A nanobody against a Flavobacteriaceae zinc-ribbon domain-containing protein

The binder covers a patch of strands and loops on a zinc-ribbon domain-containing protein from Flavobacteriaceae. This surface combines acidic side chains with a phenylalanine and several other hydrophobic residues.

Target sequence: MIIYGARAVHLKSAQPKSIICPSCSTQGSSVISIYRKHAHIFWIPLFPITKNGISQCQHCKKVLEPKEMPEPIKREYINLKNDTKGPIWQFAGLGIIAALISWGIYTNIEDKKKESVYLQLPQMGDVYKYKVENGNYSTFKIVDVSQDSIFISPNEYEINKIGQVYTIDKPENYSEIVYGMSKTKVKEMYDSGEIYDIDRLE

Starting nanobody: EVQLVESGGGLVQAGGSLRLSCVASGITHNLDLVAWYRQPPGNERDWVATILVSRRLYADSVKGRFTVSRDNAKNTLYLQMNSLEPEDTATYYCWDNFNQIWGQGTLVTVSS

The two are predicted to dock like this:
Amino acid sequence: MIIYGARAVHLKSAQPKSIICPSCSTQGSSVISIYRKHAHIFWIPLFPITKNGISQCQHCKKVLEPKEMPEPIKREYINLKNDTKGPIWQFAGLGIIAALISWGIYTNIEDKKKESVYLQLPQMGDVYKYKVENGNYSTFKIVDVSQDSIFISPNEYEINKIGQVYTIDKPENYSEIVYGMSKTKVKEMYDSGEIYDIDRLE
Amino acid sequence: EVQLVESGGGLVQAGGSLRLSCVASGITHNLDLVAWYRQPPGNERDWVATILVSRRLYADSVKGRFTVSRDNAKNTLYLQMNSLEPEDTATYYCWDNFNQIWGQGTLVTVSS
Repeated sequence: MIIYGARAVHLKSAQPKSIICPSCSTQGSSVISIYRKHAHIFWIPLFPITKNGISQCQHCKKVLEPKEMPEPIKREYINLKNDTKGPIWQFAGLGIIAALISWGIYTNIEDKKKESVYLQLPQMGDVYKYKVENGNYSTFKIVDVSQDSIFISPNEYEINKIGQVYTIDKPENYSEIVYGMSKTKVKEMYDSGEIYDIDRLE
Repeated sequence: EVQLVESGGGLVQAGGSLRLSCVASGITHNLDLVAWYRQPPGNERDWVATILVSRRLYADSVKGRFTVSRDNAKNTLYLQMNSLEPEDTATYYCWDNFNQIWGQGTLVTVSS
């Protein structure tokens, strides 16, 4: 479940002495408060929304929104609103998201560099993860290498979720029947994305 | 034309030995992946052994008793079968992976 919404943060209040409440005619009893909402997901602030405010008379408890404020009260509200800065921490969620995305991009680039080396110099024990034509995923393991070819033992199992392929990578799941593949064919499968990952124990 | 011809089969008593040969003719590639299979009477073909560039692989039922080898000068693969058991009775075939070709088979009968 994704929890999202908006939350208001109180910024500043003032109680001007010259203001007369329109409801009870008490002087200096109106408190003007400024707040700024921010959007959030899982209670983490993402970005701020427009500043807003209210006034409340402390004598009769009458609450006025900006649309309802008489001119003297509205003028004081506008002055206070313009003088009030919102906190920069309301952007914290965007900063966190940007950092996570940047880190994910960096690690993916480094992983692809390693796979390029493995592809050029295959070794016994390397595990290749690939897409099966029916939309499932499987692995094969290199059992021998020649100058122009690799010799592989395919996994006898497939799985329909790419993130769970590691669960079928068990020694007993690999076929005793070995197949040959040219290094050219393997490179074509990698370049097309049919082979999407190459694992080597280091 | 590419052909595989097996030979060396015959009748042998339990505990005995045989050496099968698989001669490849018309082959224009290295024999980098060739396998031996056997078909017992009334059953499907079972994998026996595979010879690769640097490795030799064996089914558990023959490990330690059978040995594969290769003579590249003669384009010939060998299956040395020792300590034969009546359960080893079958027609033995060689298989070339790159040409997808079976030989005609050679019959091995192991009597008790």

All structures and binding effects described here are predicted by computer, not measured in a laboratory. Numbering runs sequentially along each chain, without an antibody scheme.

At the start, the binder's CDR2 loop hydrogen-bonds to target V143 and D144, all three CDRs touch target F151, and the framework rests against target E176 and I177. Each mutant is made from and compared with the template, meaning the best design so far.

Which direction does predicted binding move with S54→T? Upward, and this mutant becomes the template. Threonine keeps serine's backbone and side-chain hydrogen bonds to target D144, while binder V53 gains contact with target S146. The added methyl group may help settle CDR2.

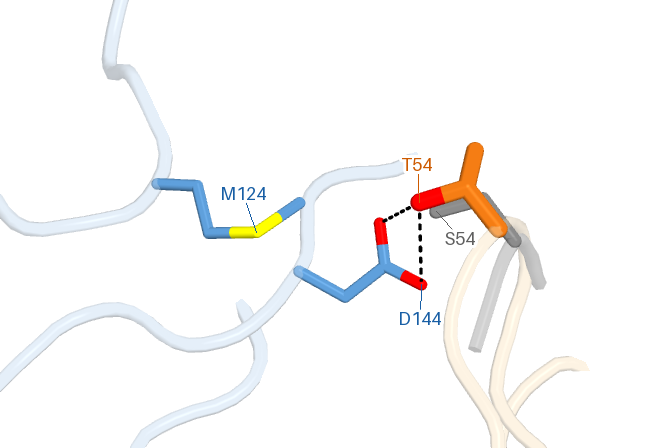
S54→T near target M124 and D144, with the old side chain gray, the new one orange and target residues blue. Dashes in these pictures mark polar contacts in a single prediction; the text goes by what most predictions agree on, which may be fewer bonds.

What do D32→E, L52→T, T54→S and N97→S together do to predicted affinity? They lower it. Binder E32 and T52 add hydrogen bonds to target S146 and D144, respectively, but position 52 loses target V178 and position 97 loses its bond to the backbone of target G180. The gains apparently fail to cover the losses, though no single mutation can be blamed.

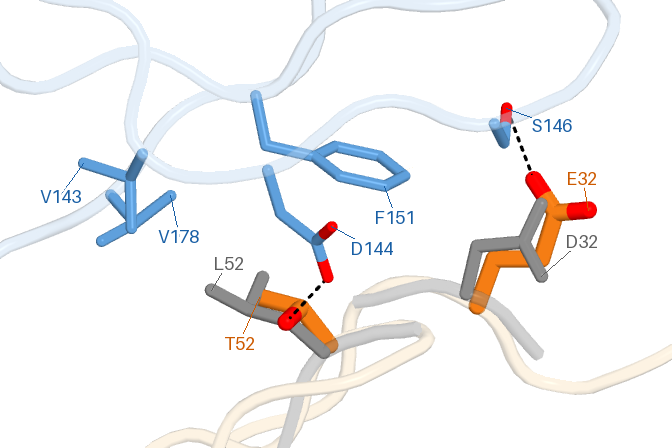
L52→T and D32→E, with target D144, S146, F151 and V178.

Would ordering R55→F give me a better binder than I have now? No, a far worse one is predicted. In CDR2, arginine lies against target M124 and hydrogen-bonds to V143 and D144. The mutant cannot be placed reliably on the target; perhaps a rigid aromatic ring fits this polar spot poorly.

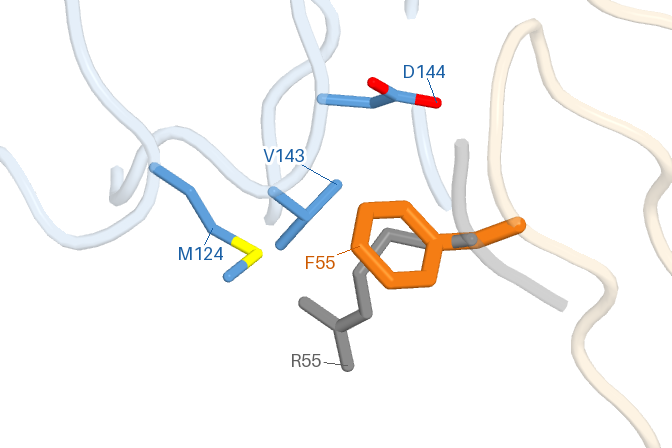
R55→F, with target M124, V143 and D144.

Could you say whether the binder attaches better after V53→P? Yes, it is predicted to attach better, and P53 joins T54 in the template. Proline gives up valine's backbone hydrogen bond to target D144 and its contact with S146, but nestles against D144 and F151. Its ring restricts the backbone and may hold CDR2 in a suitable shape.

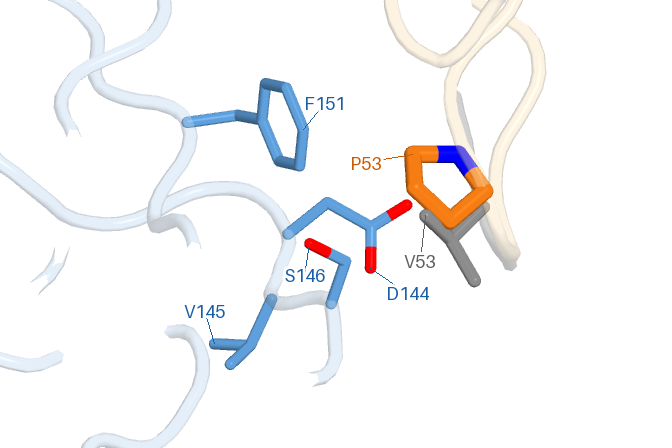
V53→P, with target D144, V145, S146 and F151.

After R55→N, does the binder bind more or less avidly? Apparently neither; modelled binding looks unchanged, and the template keeps arginine. Asparagine loses target M124, and a few contacts elsewhere lapse, but the hydrogen bonds to target V143 and D144 survive. This suggests that the positive charge is dispensable.

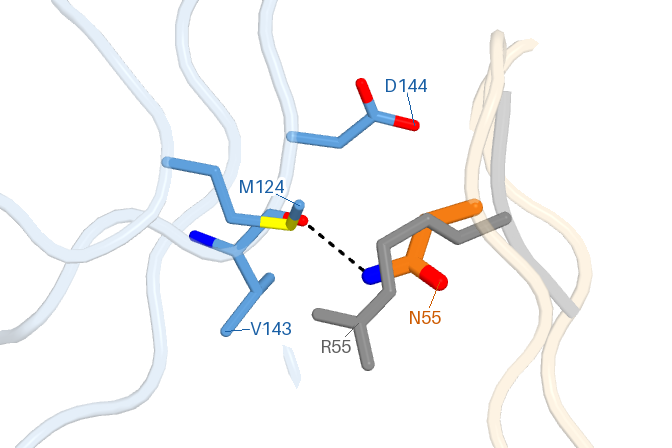
R55→N, with target M124, V143 and D144.

Which way does computed binding move with P53→A? Sharply downward. Alanine restores the backbone hydrogen bond to target D144 and touches S146 and F151, while binder positions 53 and 54 stop packing against D144. Proline's shape seems to be worth more than the recovered bond.

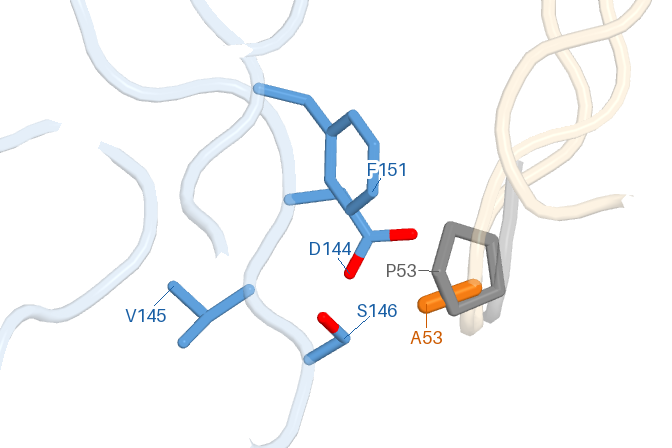
P53→A, with target D144, V145, S146 and F151.

What do V34→A, P53→V, T54→S and F98→L do to affinity? They are predicted to lower it greatly. Binder positions 53 and 54 hydrogen-bond to target D144 but lose their packing, including proline's contact with target F151. Positions 34 and 98 have no lasting target contact before or after. Losing proline is a plausible cause, though it is not isolated here.

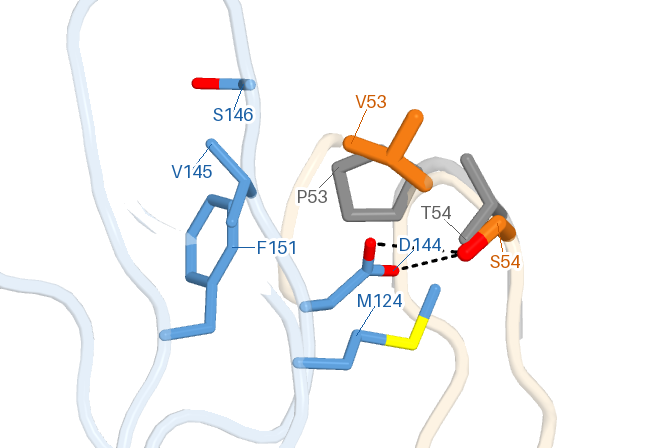
P53→V and T54→S, with target D144, S146 and F151.

Would ordering P53→R get me a better binder? No, the prediction is for a much worse one, with no dependable bound arrangement. A long, charged side chain may be unable to fit where compact proline meets target D144 and F151, even with an acid nearby.

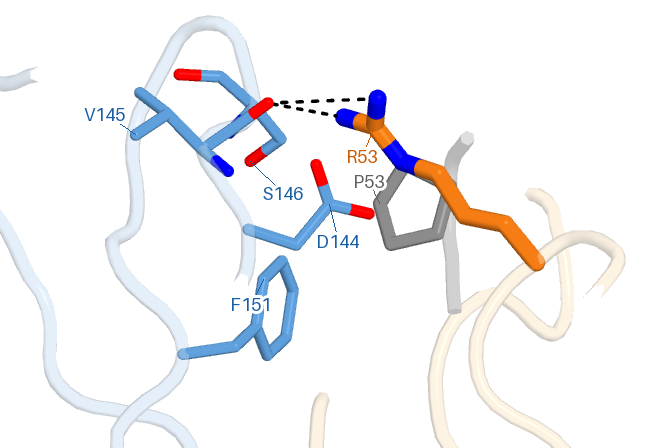
P53→R, with target D144, V145, S146 and F151.

Could you tell me whether the binder attaches better after L33→I, P53→V, L57→A and N97→Y? No, it is expected to attach far less well. In the template, binder L33 touches target F151, V178 and Y179, binder L57 grazes V178, and binder N97 bonds to target G180. All three change along with the proline, and the mutant's placement is too uncertain to reveal which matters.

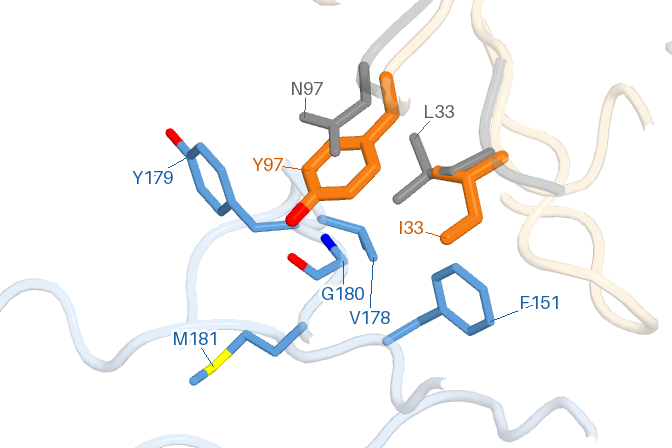
N97→Y and L33→I laid onto the template's pose, with target F151, V178, Y179 and G180.

After P53→I, does the binder bind more or less avidly? Much less avidly, the prediction suggests, and no trustworthy complex emerges. Isoleucine is hydrophobic but lacks the ring, so greasiness alone seems unable to replace proline's fit against target D144 and F151.

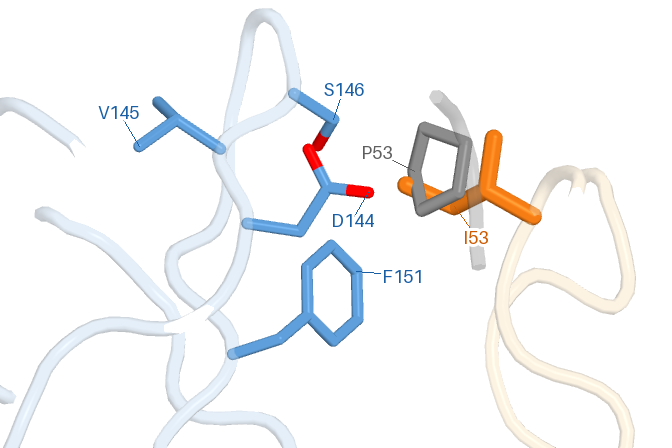
P53→I, with target D144, V145, S146 and F151.

Which direction does predicted binding take with L52→G? Steeply downward. This CDR2 leucine spans target D144, F151 and V178, and without it the binder finds no convincing position. Glycine probably leaves a gap and loosens the loop.

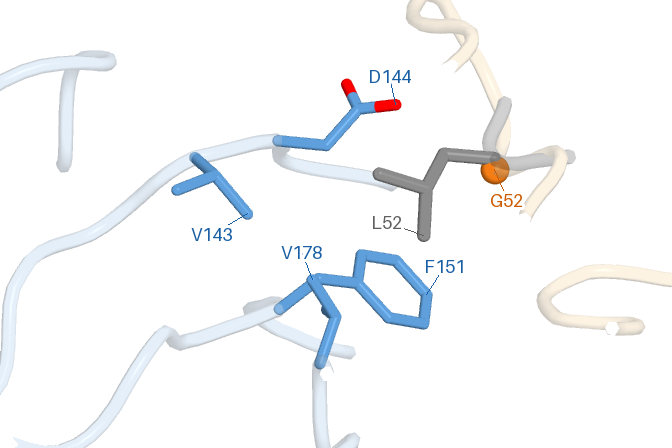
L52→G, with target V143, D144, F151 and V178.

What do D32→P, T54→A, R55→K and L57→I do to computed affinity? They lower it greatly. Binder P32 and K55 keep their predecessors' contacts, and I57 sits more fully against target V178. Alanine, however, has no hydroxyl, so position 54 loses its side-chain hydrogen bond and packing with target D144. That may contribute, as may a proline constraining CDR1.

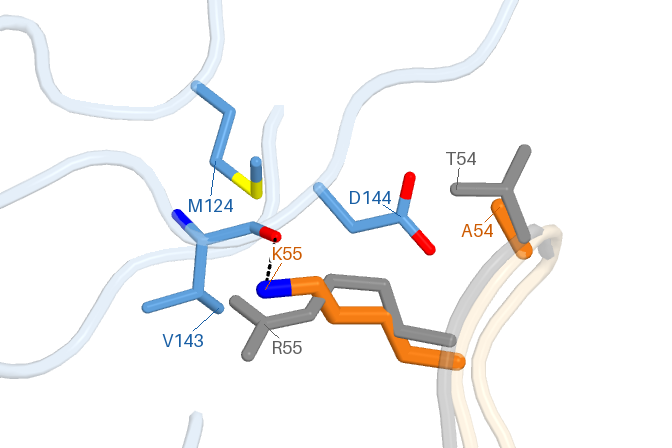
R55→K and T54→A, with target M124, V143 and D144.

Would ordering L33→G, R55→Q, F98→L and N99→D give me a better binder? Yes, a better one is predicted, and all four enter the template. Glycine surrenders most of L33's contacts, but L98 in CDR3 settles onto target S149, F151, G180 and M181, whereas the template's F98 has no steady contact. Binder Q55 loses target M124 but keeps both hydrogen bonds, binder P53 also reaches target V145 and S146, and position 99 stays off the interface. Shrinking residue 33 may let the loops seat differently, but this mutant alone cannot apportion credit.

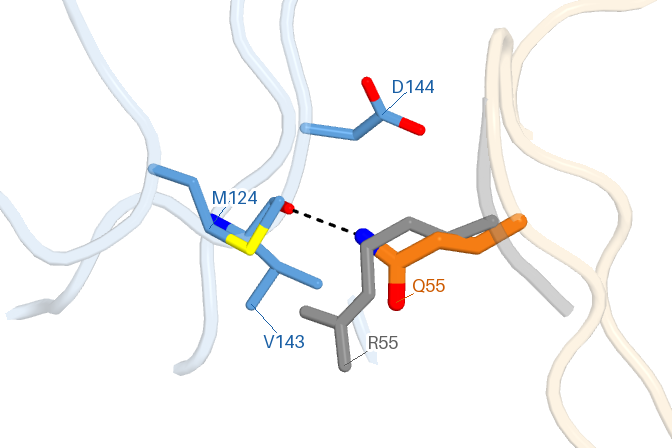
R55→Q, with target M124, V143 and D144.

Could you say whether the binder attaches better after G33→R? No, it is modelled as attaching far less well. Arginine presses on target F151, which glycine only brushes, but binder D32, P53 and L57 lose their respective contacts with target F151, V145 and V178. Its bulk may displace these residues.

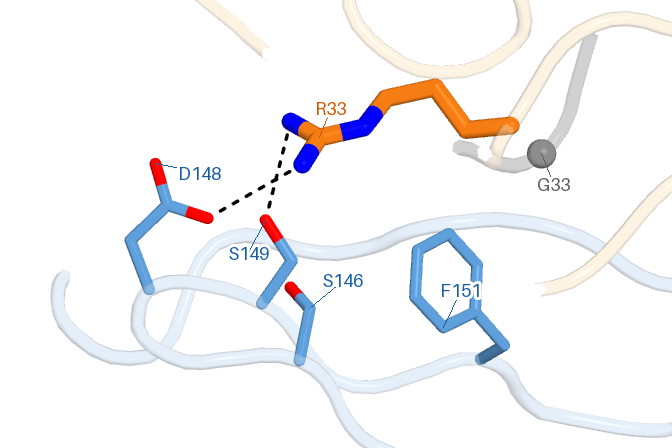
G33→R, with target S146, D148, S149 and F151.

After T54→S, does the binder bind more or less avidly? Apparently neither; predicted binding holds steady, and threonine stays. Serine loses some packing against target D144 but keeps both hydrogen bonds. The hydroxyl seems to be what counts, with the methyl group's earlier benefit depending on the surrounding sequence.

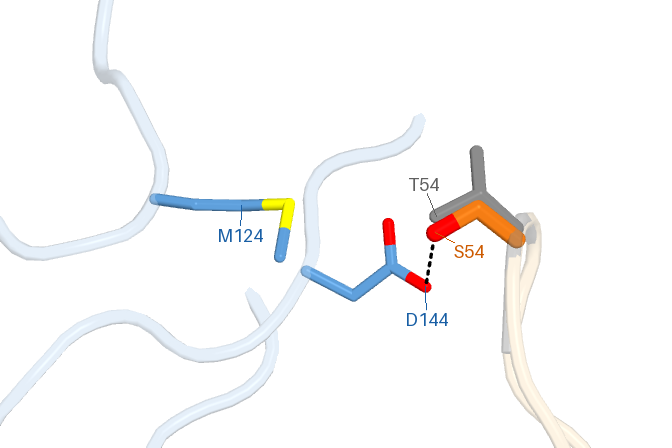
T54→S, with target M124 and D144.

Which direction does modelled binding move with G33→L? Downward. Leucine regains target F151, V178 and Y179, but binder P53 loses target V145 and S146, and binder T54 no longer packs against target D144. This reversal shows that glycine is favored in this template, probably because it leaves room for CDR2 to seat closely.

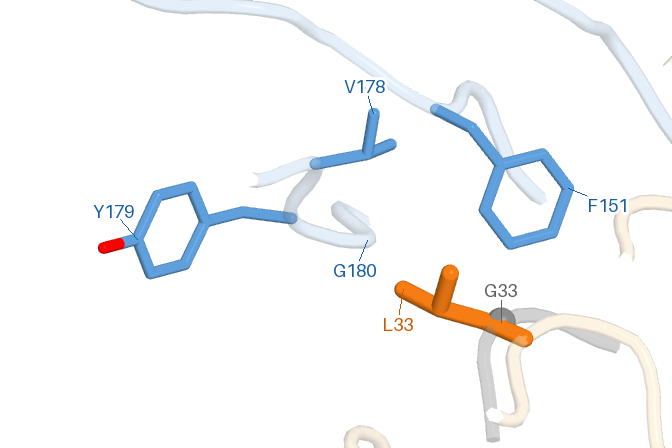
G33→L, with target F151, V178, Y179 and G180.

The best design overall carries L33→G, V53→P, S54→T, R55→Q, F98→L and N99→D. It is predicted to bind far better than the starting nanobody, and its interface is modelled with confidence.

Final sequence: EVQLVESGGGLVQAGGSLRLSCVASGITHNLDGVAWYRQPPGNERDWVATILPTQRLYADSVKGRFTVSRDNAKNTLYLQMNSLEPEDTATYYCWDNLDQIWGQGTLVTVSS

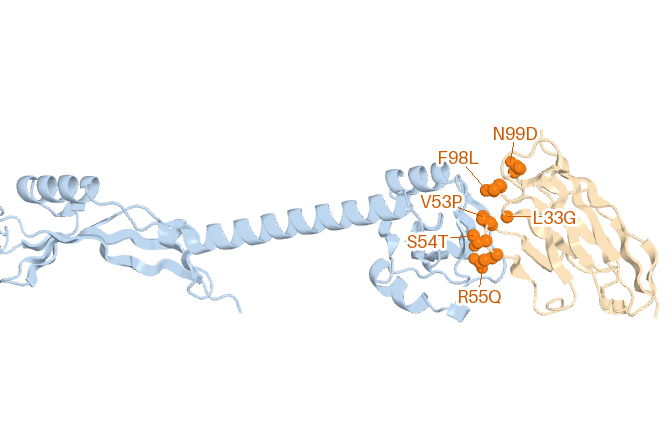
The final complex, with the target pale blue, the binder pale orange and side chains that differ from the start as orange spheres.

The predictions favor a binder whose CDR2 fits closely around target D144 and F151. That means a hydrophobic leucine at 52, proline at 53 and a small hydroxyl-bearing residue, threonine or serine, at 54. Position 55 accepts arginine, asparagine or, in the final combination, glutamine, each preserving hydrogen bonds to target V143 and D144.

Beyond CDR2, they favor glycine at binder position 33 in the final setting, alongside N97 bonding to the backbone of target G180 and L98 lying against target F151 and M181, though neither CDR3 residue is tested alone. They disfavor removing the side chain at 52, replacing the proline at 53, putting phenylalanine at 55 and returning bulk to 33. An added contact or hydrogen bond appears to be a poor trade when it disturbs the packing around it.